Nanobody mutations against a TonB C-terminal domain

The target is a TonB C-terminal domain-containing protein from an unclassified Elusimicrobiota bacterium, and the sequence may cover just one domain. The binder is a 125-residue nanobody.

Target sequence: MGNRRILKRVSPVSPDWVATRSLDLTVTVRFQVLPDGRVKPGAVIQKTSGFPDIDTRAIKALSQWRFQPVEAKAGAAEVWGRVTFRFTS

Starting nanobody: QVQLVESGGGLVQTGGSLRLSCAASGRTSSIKITGWFRQAPGKEREFVSSIILELNIQFYANSVKGRFTISRDNAKNTVYLQMNSLKAEDTAVYYCAALKDGPRHFLDSGSYDYWGQGTQVTVSS

This is the structural model for those sequences.
Amino acid sequence: MGNRRILKRVSPVSPDWVATRSLDLTVTVRFQVLPDGRVKPGAVIQKTSGFPDIDTRAIKALSQWRFQPVEAKAGAAEVWGRVTFRFTS
Amino acid sequence: QVQLVESGGGLVQTGGSLRLSCAASGRTSSIKITGWFRQAPGKEREFVSSIILELNIQFYANSVKGRFTISRDNAKNTVYLQMNSLKAEDTAVYYCAALKDGPRHFLDSGSYDYWGQGTQVTVSS
């Protein structure tokens, strides 16, 4: 994420079975942000929760985040952000 | 309701390559994960690789990272396992498996709802 501000943050909705089973799950995602502030498609799971539904919910939530726009400049290095989502009861 | 058919197995020398295919038919829209497992003689079935179909996110067992690649072809309802730099230890029956939605751990073979009949891969020196 560097120094870019988060303008819109969306939390994933935890499925009922996480609470029912008293689970504490995490998903760590690496991603890039486009100059206009959108999350670039193709985010990478760095640490899986082990559950496809949880990992999917994390990626879908992250795709709705918005960051402060910057001017698009030729040759600008791509900067990777990292976020960990936690799913608890 | 879902049928999985593996193909592409065979005999190959150490260092060689094979490409396995898993063709899905039936109510394939219910499938969220397609994975590959393998079972060598006298061993338990073990996880090899899987893909979250909606997100195109891949996972690999440590023993195959860097050598195997899982991919999909949405138009053909087919998932592939490209196996490179094959070793004798890779000799096994390879099974395609599909997991519907639900609170199940995708590394656990007991979590998968549908299974193919398997395809033999034999790596010889």

The target site spans a strand (Ile45, Gln46), a loop (Thr48 to Phe51) and helical residues (Trp17, Arg21, Pro52, Asp53, Asp55, Thr56, Ile59, Lys60). Numbering runs sequentially along each chain rather than by an antibody scheme, and every mutation is in the nanobody. All structures and outcomes here are model predictions, not experimental results.

1. Q: The starting nanobody has no reliable placement on the target, so its CDR3 residue Leu99 has no known partners. With valine in place of Leu99, does predicted binding go up, down or stay flat? A: Down, and the starting design stays. The mutant cannot be placed reliably either, so contacts offer no explanation. Valine is shorter and branches nearer the backbone, which may suit the base of this loop less well.

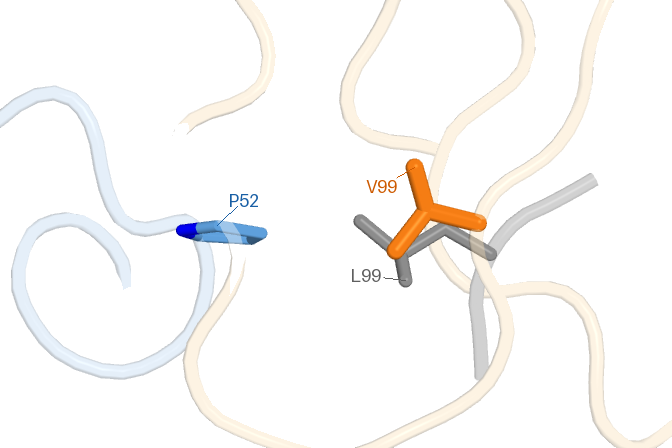
Valine in place of Leu99 near the target's Pro52, with the old side chain gray, the new one orange and target residues blue. Each close-up shows one of several predicted models, with close polar atoms joined by dashes; some don't hold up in repeat predictions, and the text doesn't count them.

2. Q: Phe59 lies in CDR2 of the same unplaced design. With histidine in place of Phe59, is the mutant predicted to retain less affinity? A: No, it is predicted to hold more, and it becomes the best design so far. The nanobody now has a defined position, with His59 resting against the target's Ile45 and Thr48 and hydrogen bonding to its Thr48 and Asp55. Histidine keeps a flat ring while adding polar nitrogens, which probably suits this partly polar patch.

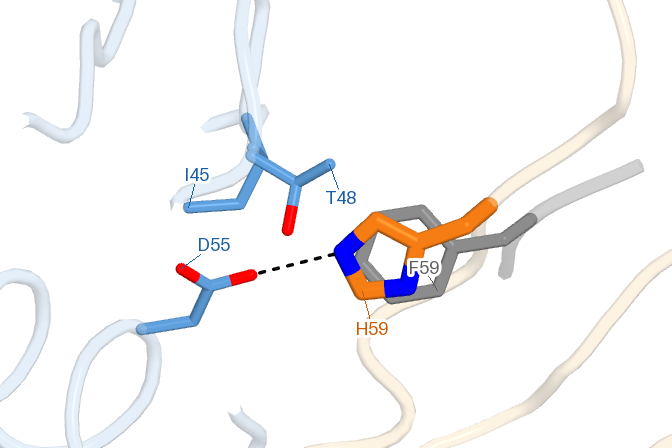
Histidine in place of Phe59, with the target's Ile45, Thr48 and Asp55.

3. Q: His105 in CDR3 lies against the target's Gly50 and Phe51. What is the predicted binding outcome of arginine in place of His105? A: An improvement, and the mutation is carried forward. Arg105 keeps the contact with Phe51 but not with Gly50. A long side chain with a flat, charged tip can lie well against an aromatic ring, though the contacts alone do not explain the gain.

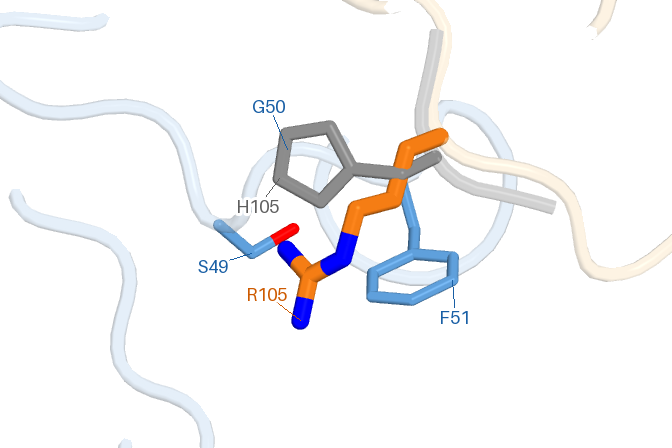
Arginine in place of His105, with the target's Ser49, Gly50 and Phe51.

4. Q: Ile52 in CDR2 sits on the target's Pro52. Does aspartate in place of Ile52 make a better or a worse binder in the model? A: A far worse predicted binder, so Ile52 stays. The aspartate only grazes the target's Pro52 and Thr56, and neighboring contacts shift. The nanobody's Ile57 leaves the target's Thr56 and Ile59, and its Leu55 trades the target's Lys60 for Thr56. Its Lys32 now meets the target's Pro52 and hydrogen bonds to Thr56. A charge against a nonpolar proline ring probably unsettles the CDR2 fit.

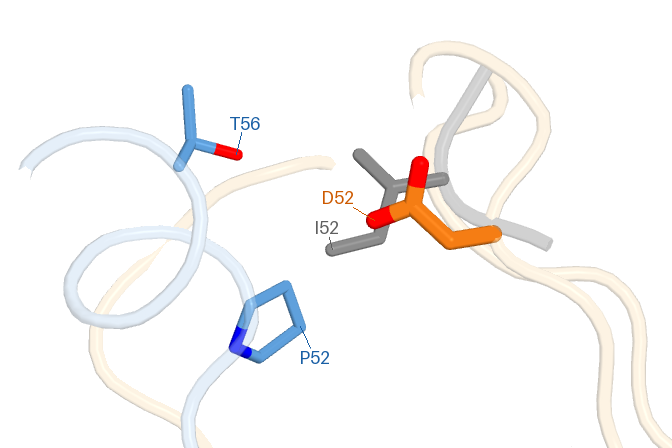
Aspartate in place of Ile52, with the target's Pro52 and Thr56.

5. Q: Leu55 in CDR2 leans on the target's helix at Ile59 and Lys60. Is glycine in place of Leu55 estimated to strengthen, weaken or preserve binding? A: It weakens binding, by this estimate, and is dropped. Gly55 makes no lasting contact with the target. The likely cost is losing a side chain that covers nonpolar helix surface, including the hydrocarbon stem of the lysine.

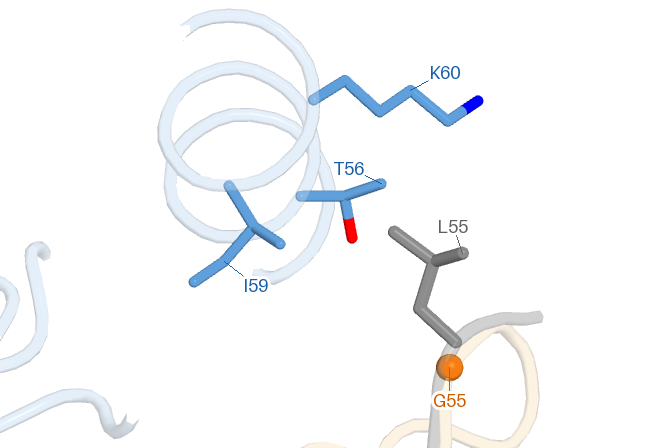
Glycine in place of Leu55, with the target's Thr56, Ile59 and Lys60.

6. Q: In the best design so far, Leu99 in CDR3 has no consistent target partner. With isoleucine in place of Leu99, is the mutant expected to bind more tightly or more loosely? A: Far more loosely, the model predicts, so leucine stays. Ile99 also stays off the target, while the nanobody's Glu54 gains packing against the target's Thr56 and Lys60. These contacts do not explain the loss. Isoleucine and valine both branch next to the backbone, so both may disturb the way this position supports CDR3.

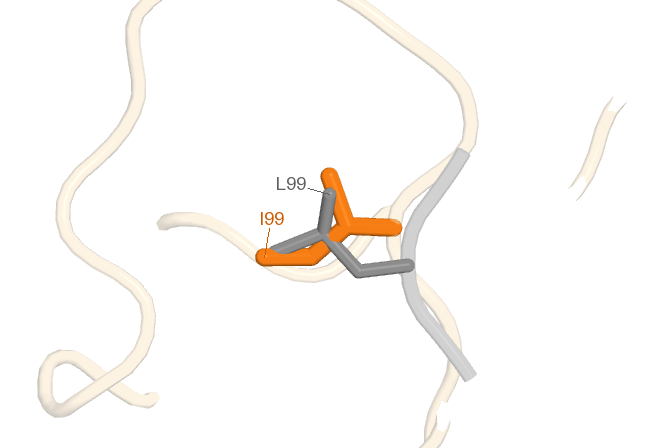
Isoleucine in place of Leu99, with no target residue close enough to draw.

7. Q: Ile57 in CDR2 nestles against the target's Ile45, Thr56 and Ile59. With threonine in place of Ile57, is predicted binding up, down or flat? A: Sharply down, and the mutation is discarded. The nanobody no longer has a dependable position on the target. Threonine is smaller and brings a hydroxyl to a mostly hydrophobic patch between strand and helix, which suggests that Ile57 is an anchor.

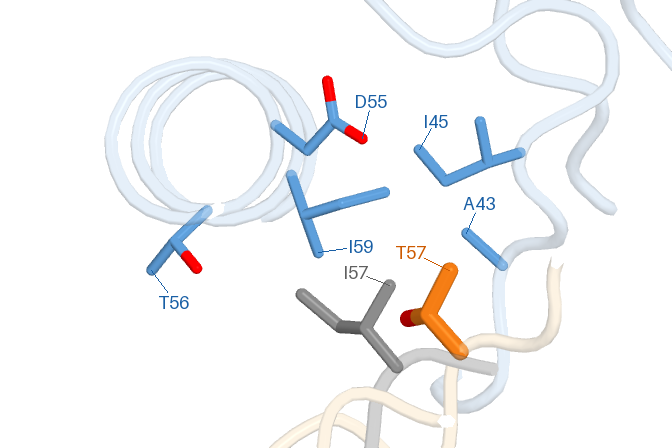
Threonine in place of Ile57, with target residues including Ile45, Thr56 and Ile59.

8. Q: In CDR3, Gly102 makes no regular target contact, while Pro103 touches the target's Trp17 and hydrogen bonds through its backbone to the target's Arg21. With serine in place of Gly102 and arginine in place of Pro103, is less affinity predicted? A: No, much more is predicted, and this mutant becomes the best design so far. Ser102 lies against the target's Pro52 and Asp53 and forms a backbone-to-backbone hydrogen bond with Asp53. Arg103 keeps the proline's contacts, although its positive charge sits close to that of Arg21. The pair may let the loop settle against the start of the helix, but neither mutation can be credited alone.

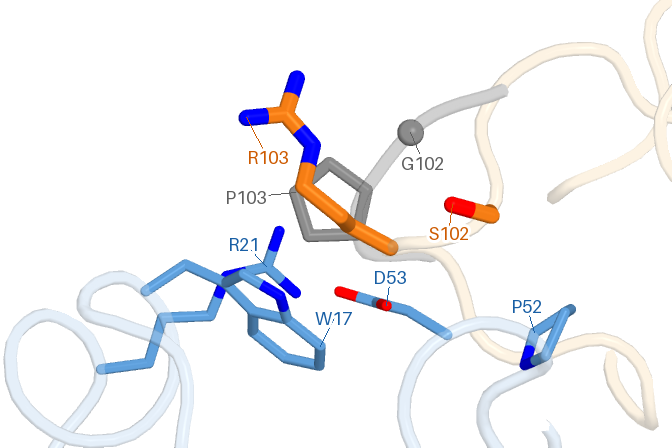
Serine in place of Gly102 and arginine in place of Pro103, with the target's Trp17, Arg21, Pro52 and Asp53.

9. Q: Leu107 in CDR3 just brushes the target's Thr48 and Gly50. What does the model predict for binding with lysine in place of Leu107? A: No meaningful shift, so Leu107 is kept. Lys107 makes only glancing contact with Thr48. The position seems to lie at the rim of the interface, where a charge can remain in water.

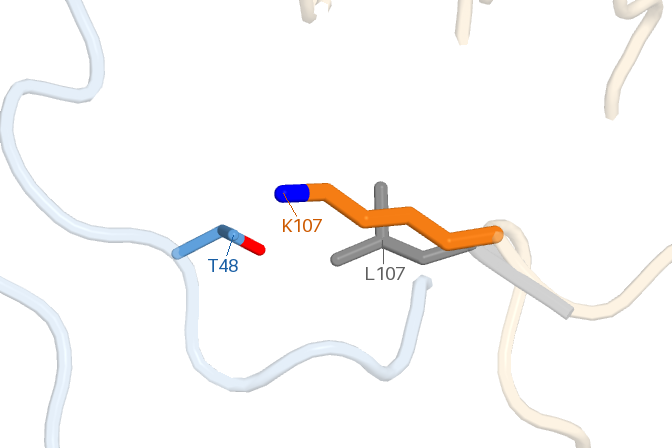
Lysine in place of Leu107, with the target's Thr48.

10. Q: In CDR3, Ser102 meets the target's Pro52 and Asp53, with a backbone bond to the latter, and Arg105 rests on the target's Phe51. Do threonine in place of Ser102 and glutamine in place of Arg105 make a better or a worse predicted binder? A: Neither; predicted binding stays comparable, and the pair is not adopted. Thr102 reproduces the serine's contacts, and Gln105 touches both Gly50 and Phe51. A positive charge at 105 therefore seems dispensable, at least alongside Thr102.

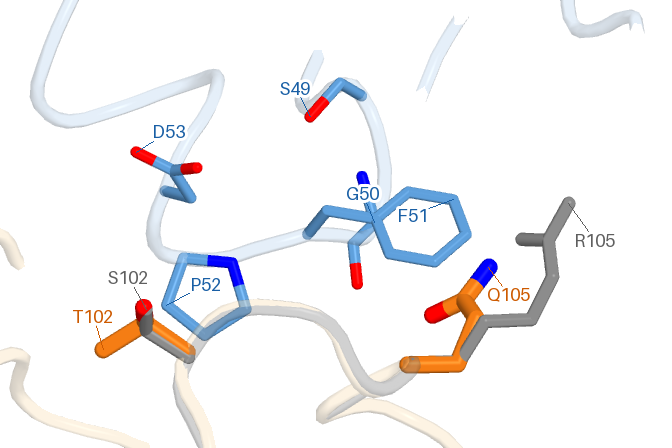
Threonine in place of Ser102 and glutamine in place of Arg105, with the target's Ser49 through Asp53.

11. Q: Lys100 in CDR3 has no stable contact with the target. Is arginine in place of Lys100 estimated to strengthen, weaken or preserve binding? A: It preserves binding, by this estimate, and lysine stays. Arg100 finds no steady partner either. Exchanging one long, positive side chain for another probably changes little away from the interface.

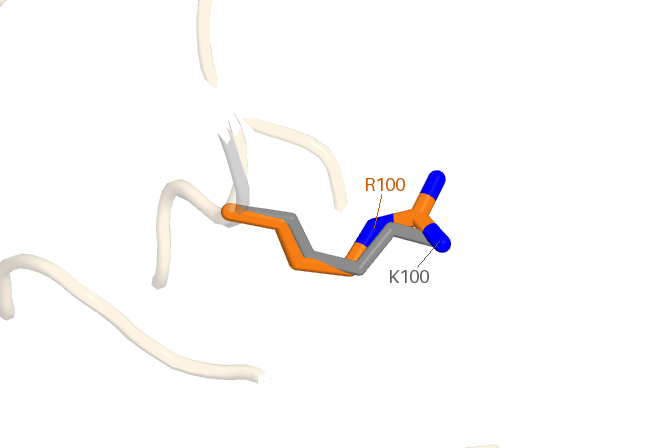
Arginine in place of Lys100, with no target residue close enough to draw.

12. Q: Asn56 in CDR2 stays clear of the target, while Ser102 in CDR3 touches the target's Pro52 and bonds to its Asp53. With glycine in place of Asn56 and proline in place of Ser102, is binding expected to be tighter or looser? A: Neither; the mutant is predicted to bind about as well and is set aside. Gly56 remains out of contact, and the nanobody's Leu55 slips off the target's Ile59. Pro102 loses Pro52 but keeps both the packing and the backbone bond with Asp53. Proline has no backbone NH, so that bond presumably uses the carbonyl of residue 102.

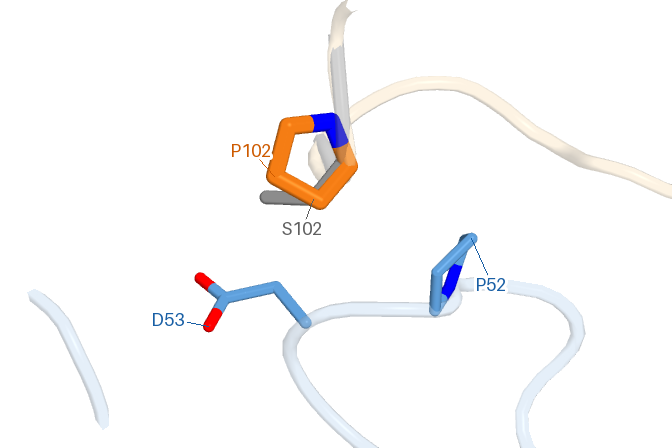
Proline in place of Ser102, with the target's Pro52 and Asp53.

13. Q: Ile31 in CDR1 has no regular target partner, whereas Ser102 engages the target's Pro52 and Asp53. With threonine in place of Ile31 and proline in place of Ser102, is predicted binding up, down or flat? A: Flat, and the best design so far stands. Thr31 makes no lasting contact, and Pro102 again gives up Pro52 while holding Asp53. The backbone bond, shared by serine, threonine and proline, seems to matter more than a hydroxyl here.

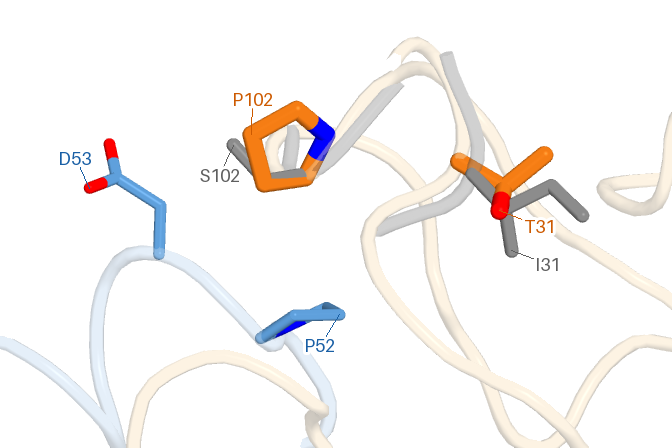
Threonine in place of Ile31 and proline in place of Ser102, with the target's Pro52 and Asp53.

14. Q: Neither Asn56 in CDR2 nor Gly110 in CDR3 consistently touches the target. With glycine in place of Asn56 and serine in place of Gly110, is the mutant predicted to retain less affinity? A: No, its predicted affinity is about the same, and neither mutation is kept. Both new residues remain off the target, and the loops apparently accommodate them.

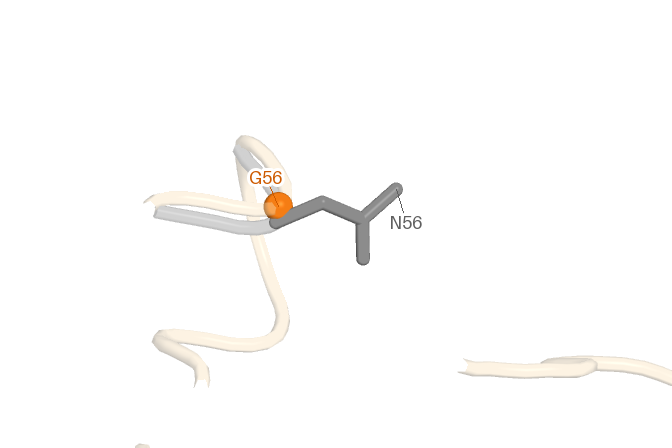
Glycine in place of Asn56, with no target residue close enough to draw.

15. Q: Gln58 in CDR2 grazes the target's Ile45. What is the computed binding outcome of lysine in place of Gln58? A: No real change, so glutamine stays. Lys58 loses that faint contact, which probably contributes little beside the closer packing of the nanobody's Ile57 and His59 on the same target residue.

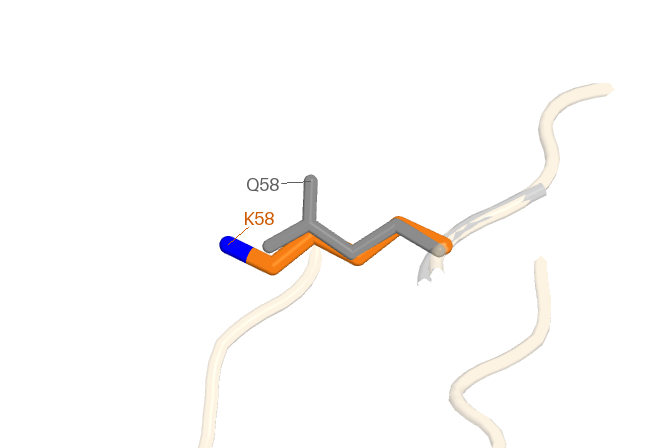
Lysine in place of Gln58, with no target residue close enough to draw.

16. Q: In CDR2, Glu54 forms a salt bridge with the target's Lys60, and Leu55 covers the target's Ile59 and Lys60. Do aspartate in place of Glu54 and tyrosine in place of Leu55 give a better or a worse binder in the model? A: Neither; predicted binding is comparable, and the pair is not carried forward. The shorter Asp54 loses the salt bridge, while Tyr55 lies against the target's Thr56 and Lys60. Unlike glycine, tyrosine still covers the helix. The bridge may matter little, or the ring may offset its loss.

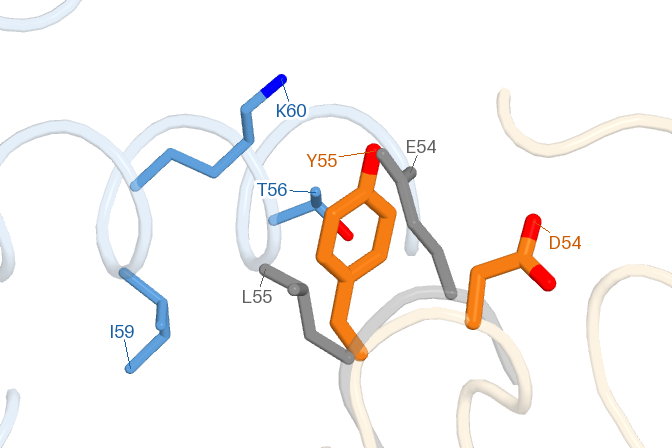
Aspartate in place of Glu54 and tyrosine in place of Leu55, with the target's Thr56, Ile59 and Lys60.

17. Q: Gly110 in CDR3 has no persistent contact with the target. Is serine in place of Gly110, on its own, estimated to strengthen, weaken or preserve binding? A: It preserves binding, by this estimate, and glycine is kept. Ser110 does not engage the target either, and the loop seems to have room for a small side chain.

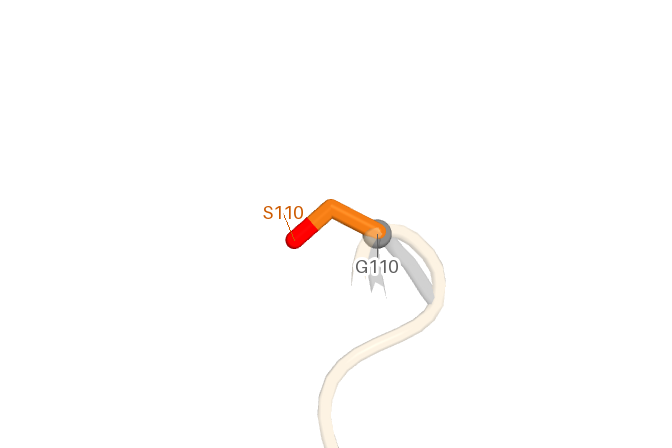
Serine in place of Gly110, with no target residue close enough to draw.

The best design overall is mutant 8, which differs from the start at His59, Ser102, Arg103 and Arg105. It is predicted to bind far better than the starting nanobody, with a confidently modelled interface.

Final nanobody: QVQLVESGGGLVQTGGSLRLSCAASGRTSSIKITGWFRQAPGKEREFVSSIILELNIQHYANSVKGRFTISRDNAKNTVYLQMNSLKAEDTAVYYCAALKDSRRRFLDSGSYDYWGQGTQVTVSS

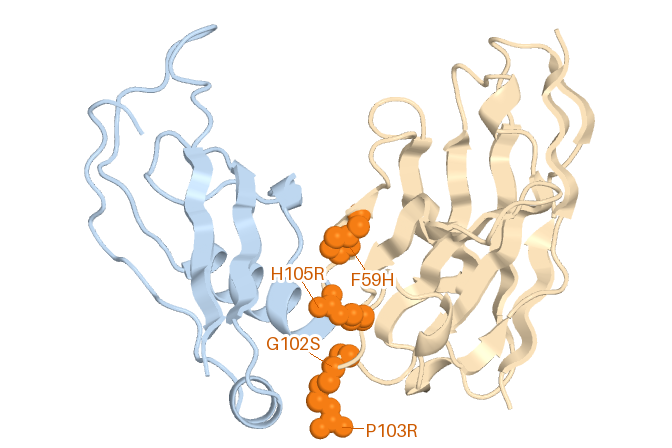
The final complex, with the target pale blue, the nanobody pale orange and side chains that differ from the start as orange spheres.

The predictions favor a hydrophobic CDR2 face edged with polar contacts. The nanobody's Ile52, joined by Ile33 from CDR1, covers the target's Pro52, and its Ile57 packs against the target's Ile45, Thr56 and Ile59. Position 55 needs a sizeable side chain against the helix near the target's Lys60. Position 59 favors a ring that can hydrogen bond to the target's Asp55, while the salt bridge from the nanobody's Glu54 appears less essential.

In CDR3, the predictions favor backbone hydrogen bonds, from residue 102 to the target's Asp53 and from residue 103 to its Arg21, with residue 103 also resting on the target's Trp17. A long, polar side chain at 105 suits the target's Phe51. The nanobody's Phe106, never mutated here, spreads over the target's Thr48, Gly50, Phe51 and Pro52 and bonds to the Gly50 backbone.

Nanobody positions 31, 56, 58, 100, 107 and 110 tolerate the mutations tried, with no predicted gain. The changes to avoid, by these predictions, are an acidic residue at 52, glycine at 55, a small polar residue at 57, and valine or isoleucine at 99, where leucine matters without steadily touching the target.